# Designing a minibinder against a GNAT family acetyltransferase

The target is a GNAT family acetyltransferase from Bacillales.

Target sequence: MKLVKKVSSLSTLTIKELQSETEILQAFPVMKQLRGHLDEQEYLKLTAEAREKDQYRMYALYDQEELVAVTGFKPMITLYYGRFVWICDLVTDETKRSAGYGEALLTFIHEWARDNDYASIALSSGLQRHDAHRFYENKMDYDRVSYVFKKNLF

Starting binder: NLEIEILKAQVRALDKTGPALARMRAAVREEREKQGGKNPGKYEMQLDMIQGMRQMVKMMIKQIMMRIRYLKRLLAQ

Predicted structure:
Amino acid sequence: MKLVKKVSSLSTLTIKELQSETEILQAFPVMKQLRGHLDEQEYLKLTAEAREKDQYRMYALYDQEELVAVTGFKPMITLYYGRFVWICDLVTDETKRSAGYGEALLTFIHEWARDNDYASIALSSGLQRHDAHRFYENKMDYDRVSYVFKKNLF
Amino acid sequence: NLEIEILKAQVRALDKTGPALARMRAAVREEREKQGGKNPGKYEMQLDMIQGMRQMVKMMIKQIMMRIRYLKRLLAQ
Repeated sequence: MKLVKKVSSLSTLTIKELQSETEILQAFPVMKQLRGHLDEQEYLKLTAEAREKDQYRMYALYDQEELVAVTGFKPMITLYYGRFVWICDLVTDETKRSAGYGEALLTFIHEWARDNDYASIALSSGLQRHDAHRFYENKMDYDRVSYVFKKNLF
Repeated sequence: NLEIEILKAQVRALDKTGPALARMRAAVREEREKQGGKNPGKYEMQLDMIQGMRQMVKMMIKQIMMRIRYLKRLLAQ
């Protein structure tokens, strides 16, 4: 296991990139809390494809030996934003809230993006996720800048 | 490289002001809502000041990141 960064002096927090199928599967119980529509097979298949085609990276936050949060993000280039990082998934285990895990993991993503010469971070959050909106806007200094419009084609 | 690591530490320090500025913005917005539209110029001035501080921090970080990139190019020679 390769340790990426310690993030807190009060307990041993480590952040690790998940690369093997076994590691990615271990994060599913937490990821499923955000992506409840996926079963294990769909989760593994989509994650593998995203990693192969979109350079999607999955990182987990561990408090000592316990996986408590997970994120997935990918580089993007658009004419609107230039080179930036899109956060696809960010979820903290709901039984472990109020320990600053989301903030720690998001701060790691900001540093990763800067280290790899990405100038900004963007994401979308479902309209119903009011706690997440407050977290990004009121705690993590994000702005609401755009609406996402989706159309089902079949 | 030590100079690059010092500059990165400066970026991290500046970045830590973001949560404080976000909390200040949230507090102004909450008070504005609580007052029901009274004194709109007061709150707009406060929000403008906070936005100016946010932009100043972002510009400082941008300048430091430009220095880091310059130093990385020199080391690649």

All structures and outcomes here are computed rather than measured, so real binding may differ.

## 1. K8L, D15Y and P19Q

In the starting binder, our first parent, K8 forms a salt bridge with target D115, and D15 with target R114. P19 only grazes target E103, N138 and K139. Versus the parent, this variant is predicted to bind far worse. It has no reliable placement on the target, plausibly because leucine and tyrosine cannot replace the charge pairs.

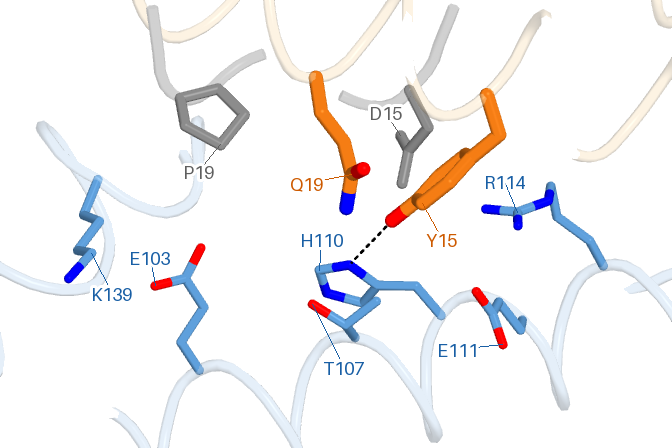
D15Y and P19Q near target E103, R114 and K139, with old side chains gray, new ones orange and target residues blue. Here and below, any dashes link polar atoms that lie close in one sampled model; the text goes by what most predictions agree on, which may be fewer bonds.

## 2. A26S, R69Q and K72A

Binder A26 rests against target N138, R69 pairs with target D117, and K72 brushes target D115. Predicted binding after these changes is sharply reduced. The docking is uncertain, but removing positive charge beside the target's aspartates is a reasonable suspect.

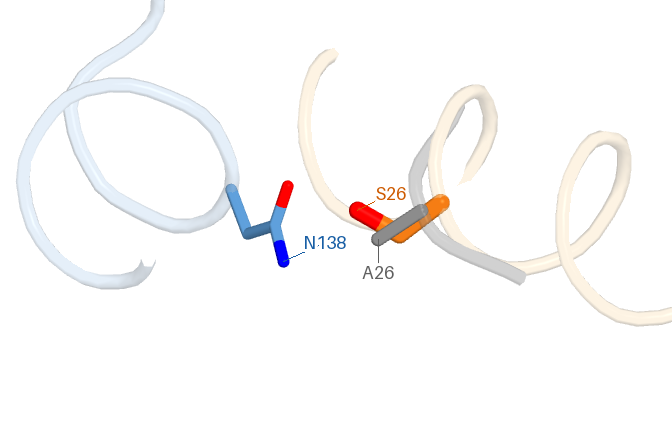
A26S beside target N138.

## 3. D15T, G18H and R23S

On the binder's first helix, D15 pairs with target R114, G18 skims target D141, and R23 hydrogen-bonds to target N138, backbone to backbone. Expected affinity worsens greatly. No dependable complex emerges. Threonine gives up the charge and histidine adds bulk, and either could be responsible.

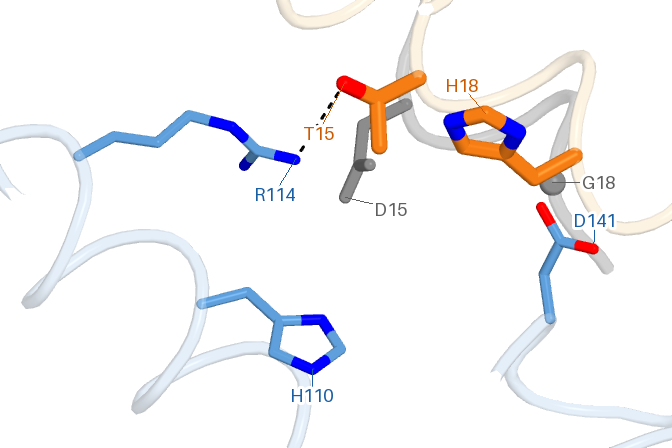
G18H and D15T with target H110, R114 and D141.

## 4. A22F

Binder A22 nestles against target N138, K139 and D141. Carrying A22F, the modelled complex appears far less stable than the parent's. The binder finds no clear seat, probably because a space suited to a methyl group cannot take a phenyl ring.

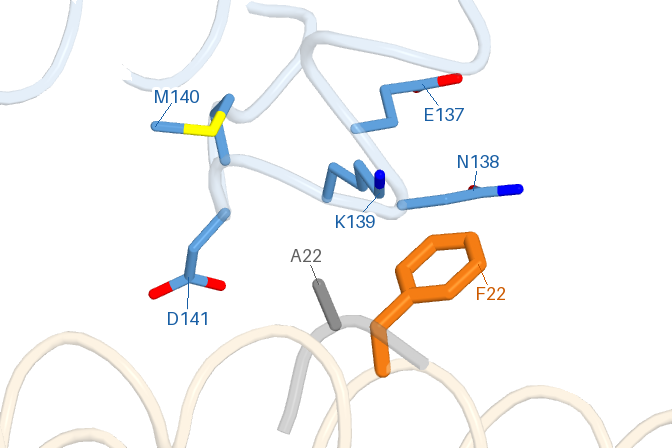
A22F beside target residues E137 through D141.

## 5. P40K

P40, on the binder's second helix, has no lasting contact with the target. Under P40K, predicted binding is essentially unaffected. Lysine finds no steady partner either, which likely explains the indifference. The change is not kept.

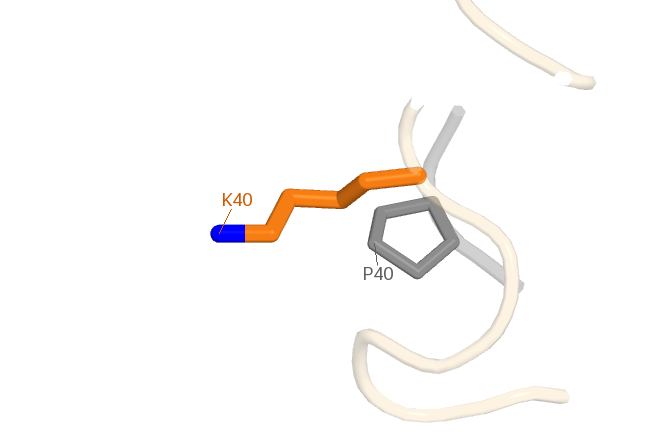
P40K, with no target residue near enough to show.

## 6. I61W

I61, also on the second helix, lies against target R114. After I61W, the binder is expected to hold on far more loosely than the parent. Its position becomes uncertain, and the large indole may crowd R114 where the smaller isoleucine fits.

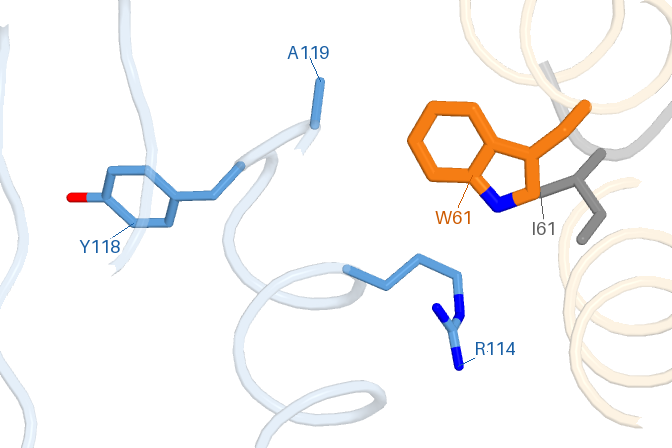
I61W with target R114, Y118 and A119.

## 7. R54K

Binder R54 forms salt bridges with target D141 and D143 and hydrogen-bonds to the D141 backbone. Compared with the parent, R54K is predicted to bind far worse. No trustworthy arrangement results. Since the charge is preserved, the site probably needs arginine's reach and its flat guanidinium group, which can engage several acceptors at once.

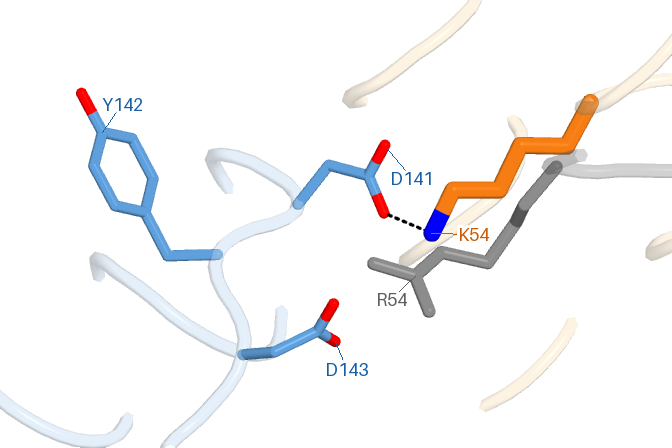
R54K with target D141, Y142 and D143.

## 8. G18H, A26L and R69T

Binder G18 lightly touches target D141, A26 sits against target N138, and R69 pairs with target D117. Computed binding falls steeply with these changes. The new contacts cannot be read reliably. Added bulk on the first helix and the missing R69 charge could both contribute.

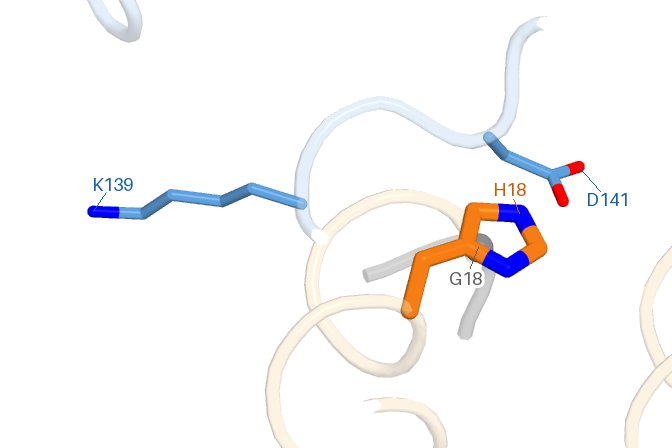
G18H near target K139 and D141.

## 9. D15W, P19K and R23T

Binder D15 pairs with target R114, P19 grazes target E103, N138 and K139, and R23 bonds to the backbone of target N138. Predicted affinity is much worse. The variant lacks a convincing placement. Trading the D15 salt bridge for a bulky ring could explain this, although the changes are not separated here.

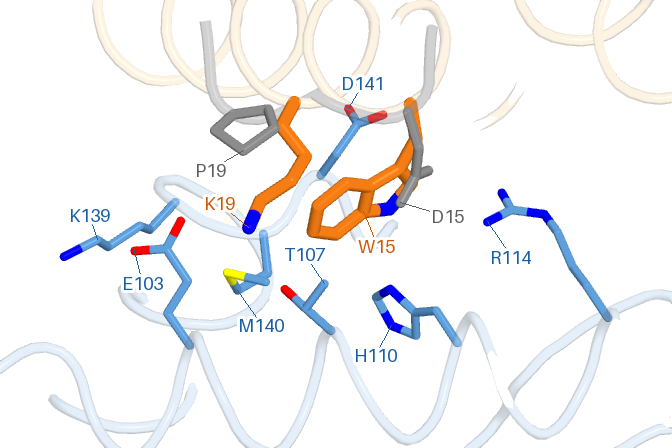
D15W and P19K, overlaid on the parent's pose, near target E103, R114 and M140.

## 10. V11W, G18Y and M65D

Binder V11 and M65 both lean on target R114, while G18 just reaches target D141. With these changes, the computed complex looks much less stable than the parent's. Its geometry is unresolved. The aromatic rings may be too large, and aspartate, despite its complementary charge, lacks methionine's nonpolar surface for cradling R114.

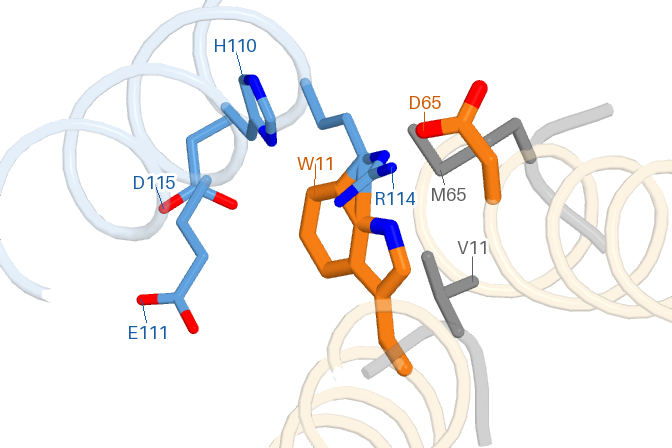
V11W and M65D with target H110, E111, R114 and D115.

## 11. K8Y, A26T and R54Y

Binder K8 pairs with target D115, A26 meets target N138, and R54 bridges target D141 and D143. Under these changes, modelled binding is far worse. No clear binding mode survives. Given the R54K result, losing that arginine may be enough, whatever the other changes add.

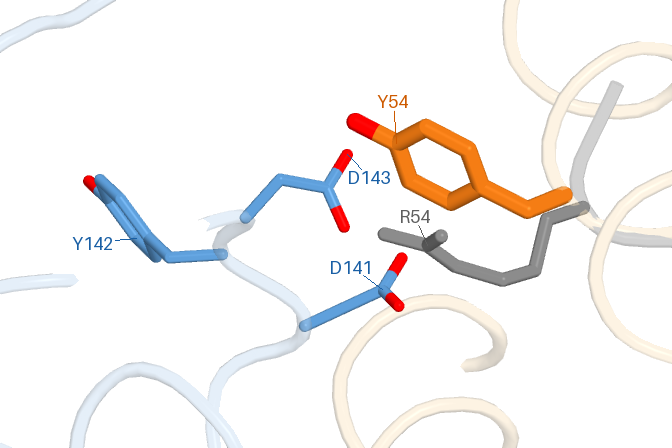
R54Y, overlaid on the parent's pose, with target D141, Y142 and D143.

## 12. R12K, D15E and K58Y

Binder R12 lies along target E111, D15 pairs with target R114, and K58 brushes target D143. The variant's predicted grip is much looser than the parent's. With no reliable complex to inspect, the cause stays open. R12K and D15E keep their charges but alter reach, while K58Y removes a positive charge beside an acidic loop.

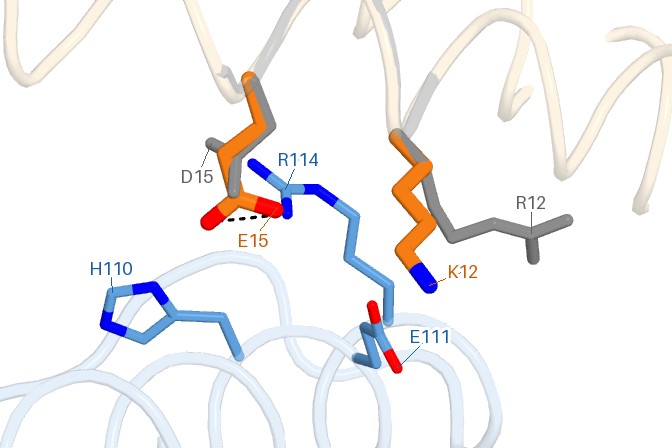
D15E and R12K with target H110, E111 and R114.

## 13. A22H

The methyl group of binder A22 tucks against target N138, K139 and D141. Versus the parent, A22H is expected to bind far worse. The binder does not settle convincingly. Histidine is more polar than phenylalanine yet fares similarly, suggesting that size is the problem.

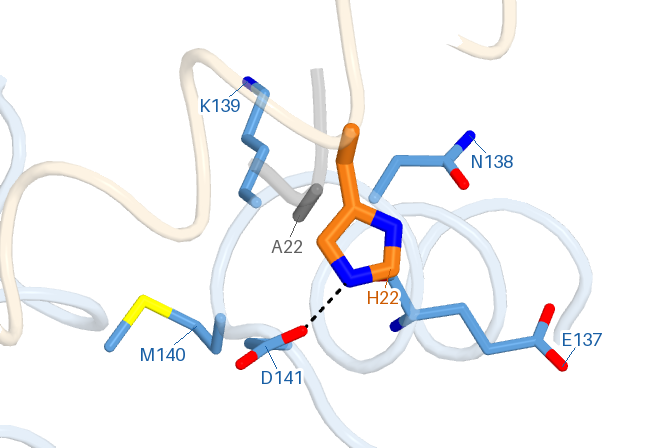
A22H beside target residues E137 through D141.

## 14. P19K

Binder P19, within the first helix, makes only glancing contact with target E103, N138 and K139. Predicted binding after P19K alone is greatly improved, and this variant becomes the parent.

K19 forms a salt bridge with target E103, hydrogen-bonds to target T107 and rests against target M140. Elsewhere, binder K58 gains a salt bridge with target D143, while A22 loses its packing against target N138 and K139. Lysine likely helps by offering both a nonpolar stem and a charged tip, and removing proline may also regularize the helix. Variant 9 contains the same change, so its poor showing points to D15W, R23T or both.

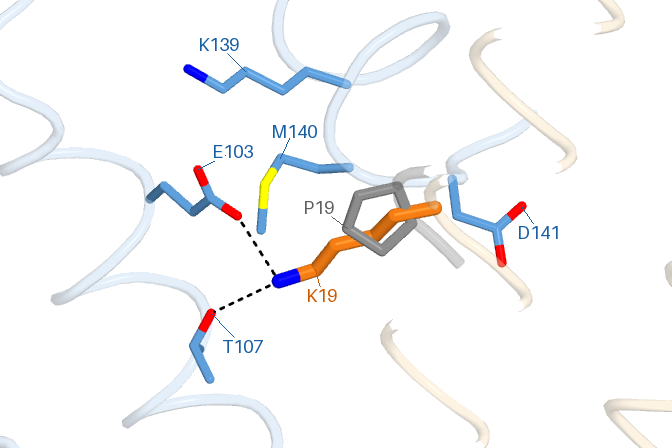
P19K with target E103, T107 and M140.

## 15. R12K, A22E and I61Y

In the new parent, A22 sits against target D141, while R12 and I61 only skim target E111 and R114, respectively. Expected affinity drops sharply. The placement is unreliable. Glutamate would put bulk and negative charge beside D141, and tyrosine may crowd R114, as suspected for I61W.

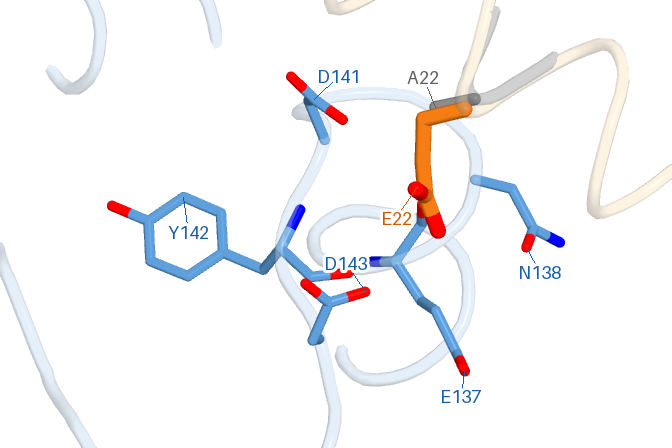
A22E, overlaid on the parent's pose, near target E137, D141 and D143.

## 16. K16E, R23Y and A27G

Binder K16 and A27 have no persistent target contact, and R23 now only brushes target N138. Carrying these changes, the modelled complex appears more stable than the parent's, and all three are carried forward.

Y23 makes a backbone-to-backbone hydrogen bond with target N138. However, E16 sits near the like-charged target E103, and K19 loses its hydrogen bond to target T107. These mixed contacts do not clearly explain the gain, and no single change can take the credit.

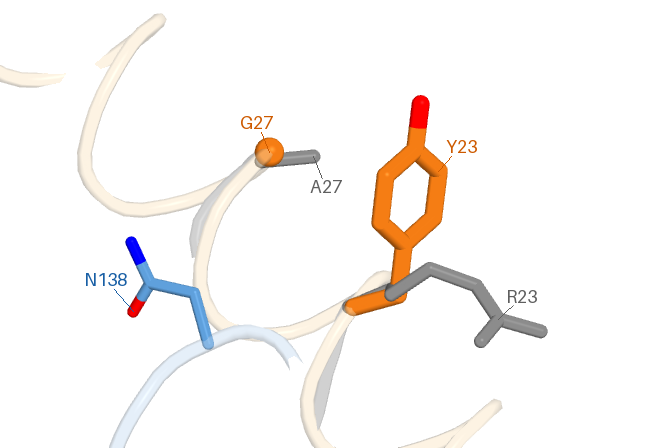
R23Y and A27G near target N138.

## 17. K8S, A26L and K58N

Binder K8 and K58 form salt bridges with target D115 and D143, respectively, and A26 rests on target N138. Under these changes, predicted binding is far worse, so the parent stays. No well-defined complex forms, perhaps because the salt bridges are removed, leucine crowds N138, or both.

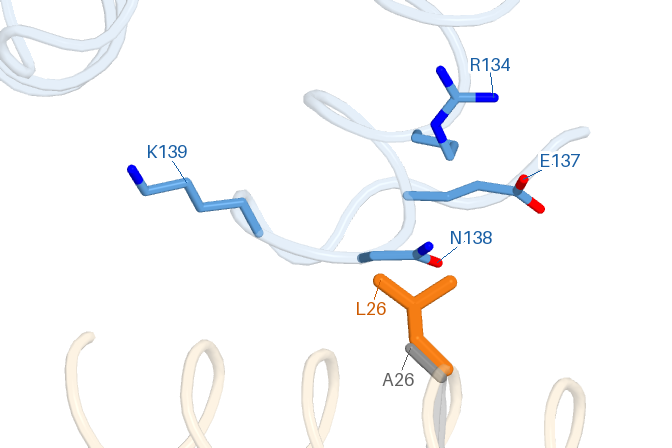
A26L, overlaid on the parent's pose, with target R134, E137, N138 and K139.

## The final design and what the target wants

The best design is variant 16, which carries K16E, P19K, R23Y and A27G. Its interface is modelled with confidence, and it is predicted to bind far better than the starting binder.

Final sequence: NLEIEILKAQVRALDETGKALAYMRAGVREEREKQGGKNPGKYEMQLDMIQGMRQMVKMMIKQIMMRIRYLKRLLAQ

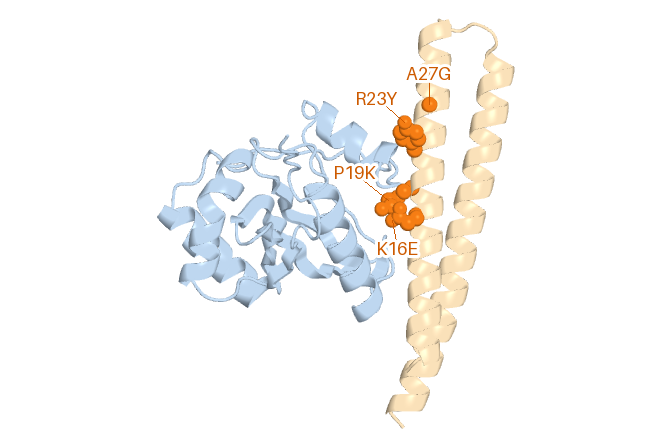
The final complex, with the target pale blue, the binder pale orange and side chains that differ from the start as orange spheres.

The predictions favor positive side chains facing the target's acidic residues. The clearest evidence is for lysine at binder position 19, reaching target E103 and M140, and arginine at 54, where lysine is no substitute against target D141 and D143. Binder R25 and K58 also pair with target D143, while K8, R29 and R69 meet target D115, E137 and D117, respectively, though none of these is tested alone.

Around target R114, the favored arrangement is binder D15 for charge, with nonaromatic, nonpolar side chains at 11, 61 and 65. Binder position 22 appears to need a small residue, and probably 18 and 26 do too, although those are only changed in combination. The predictions argue against rings at 22 or 61 and, less directly, against giving up established salt bridges.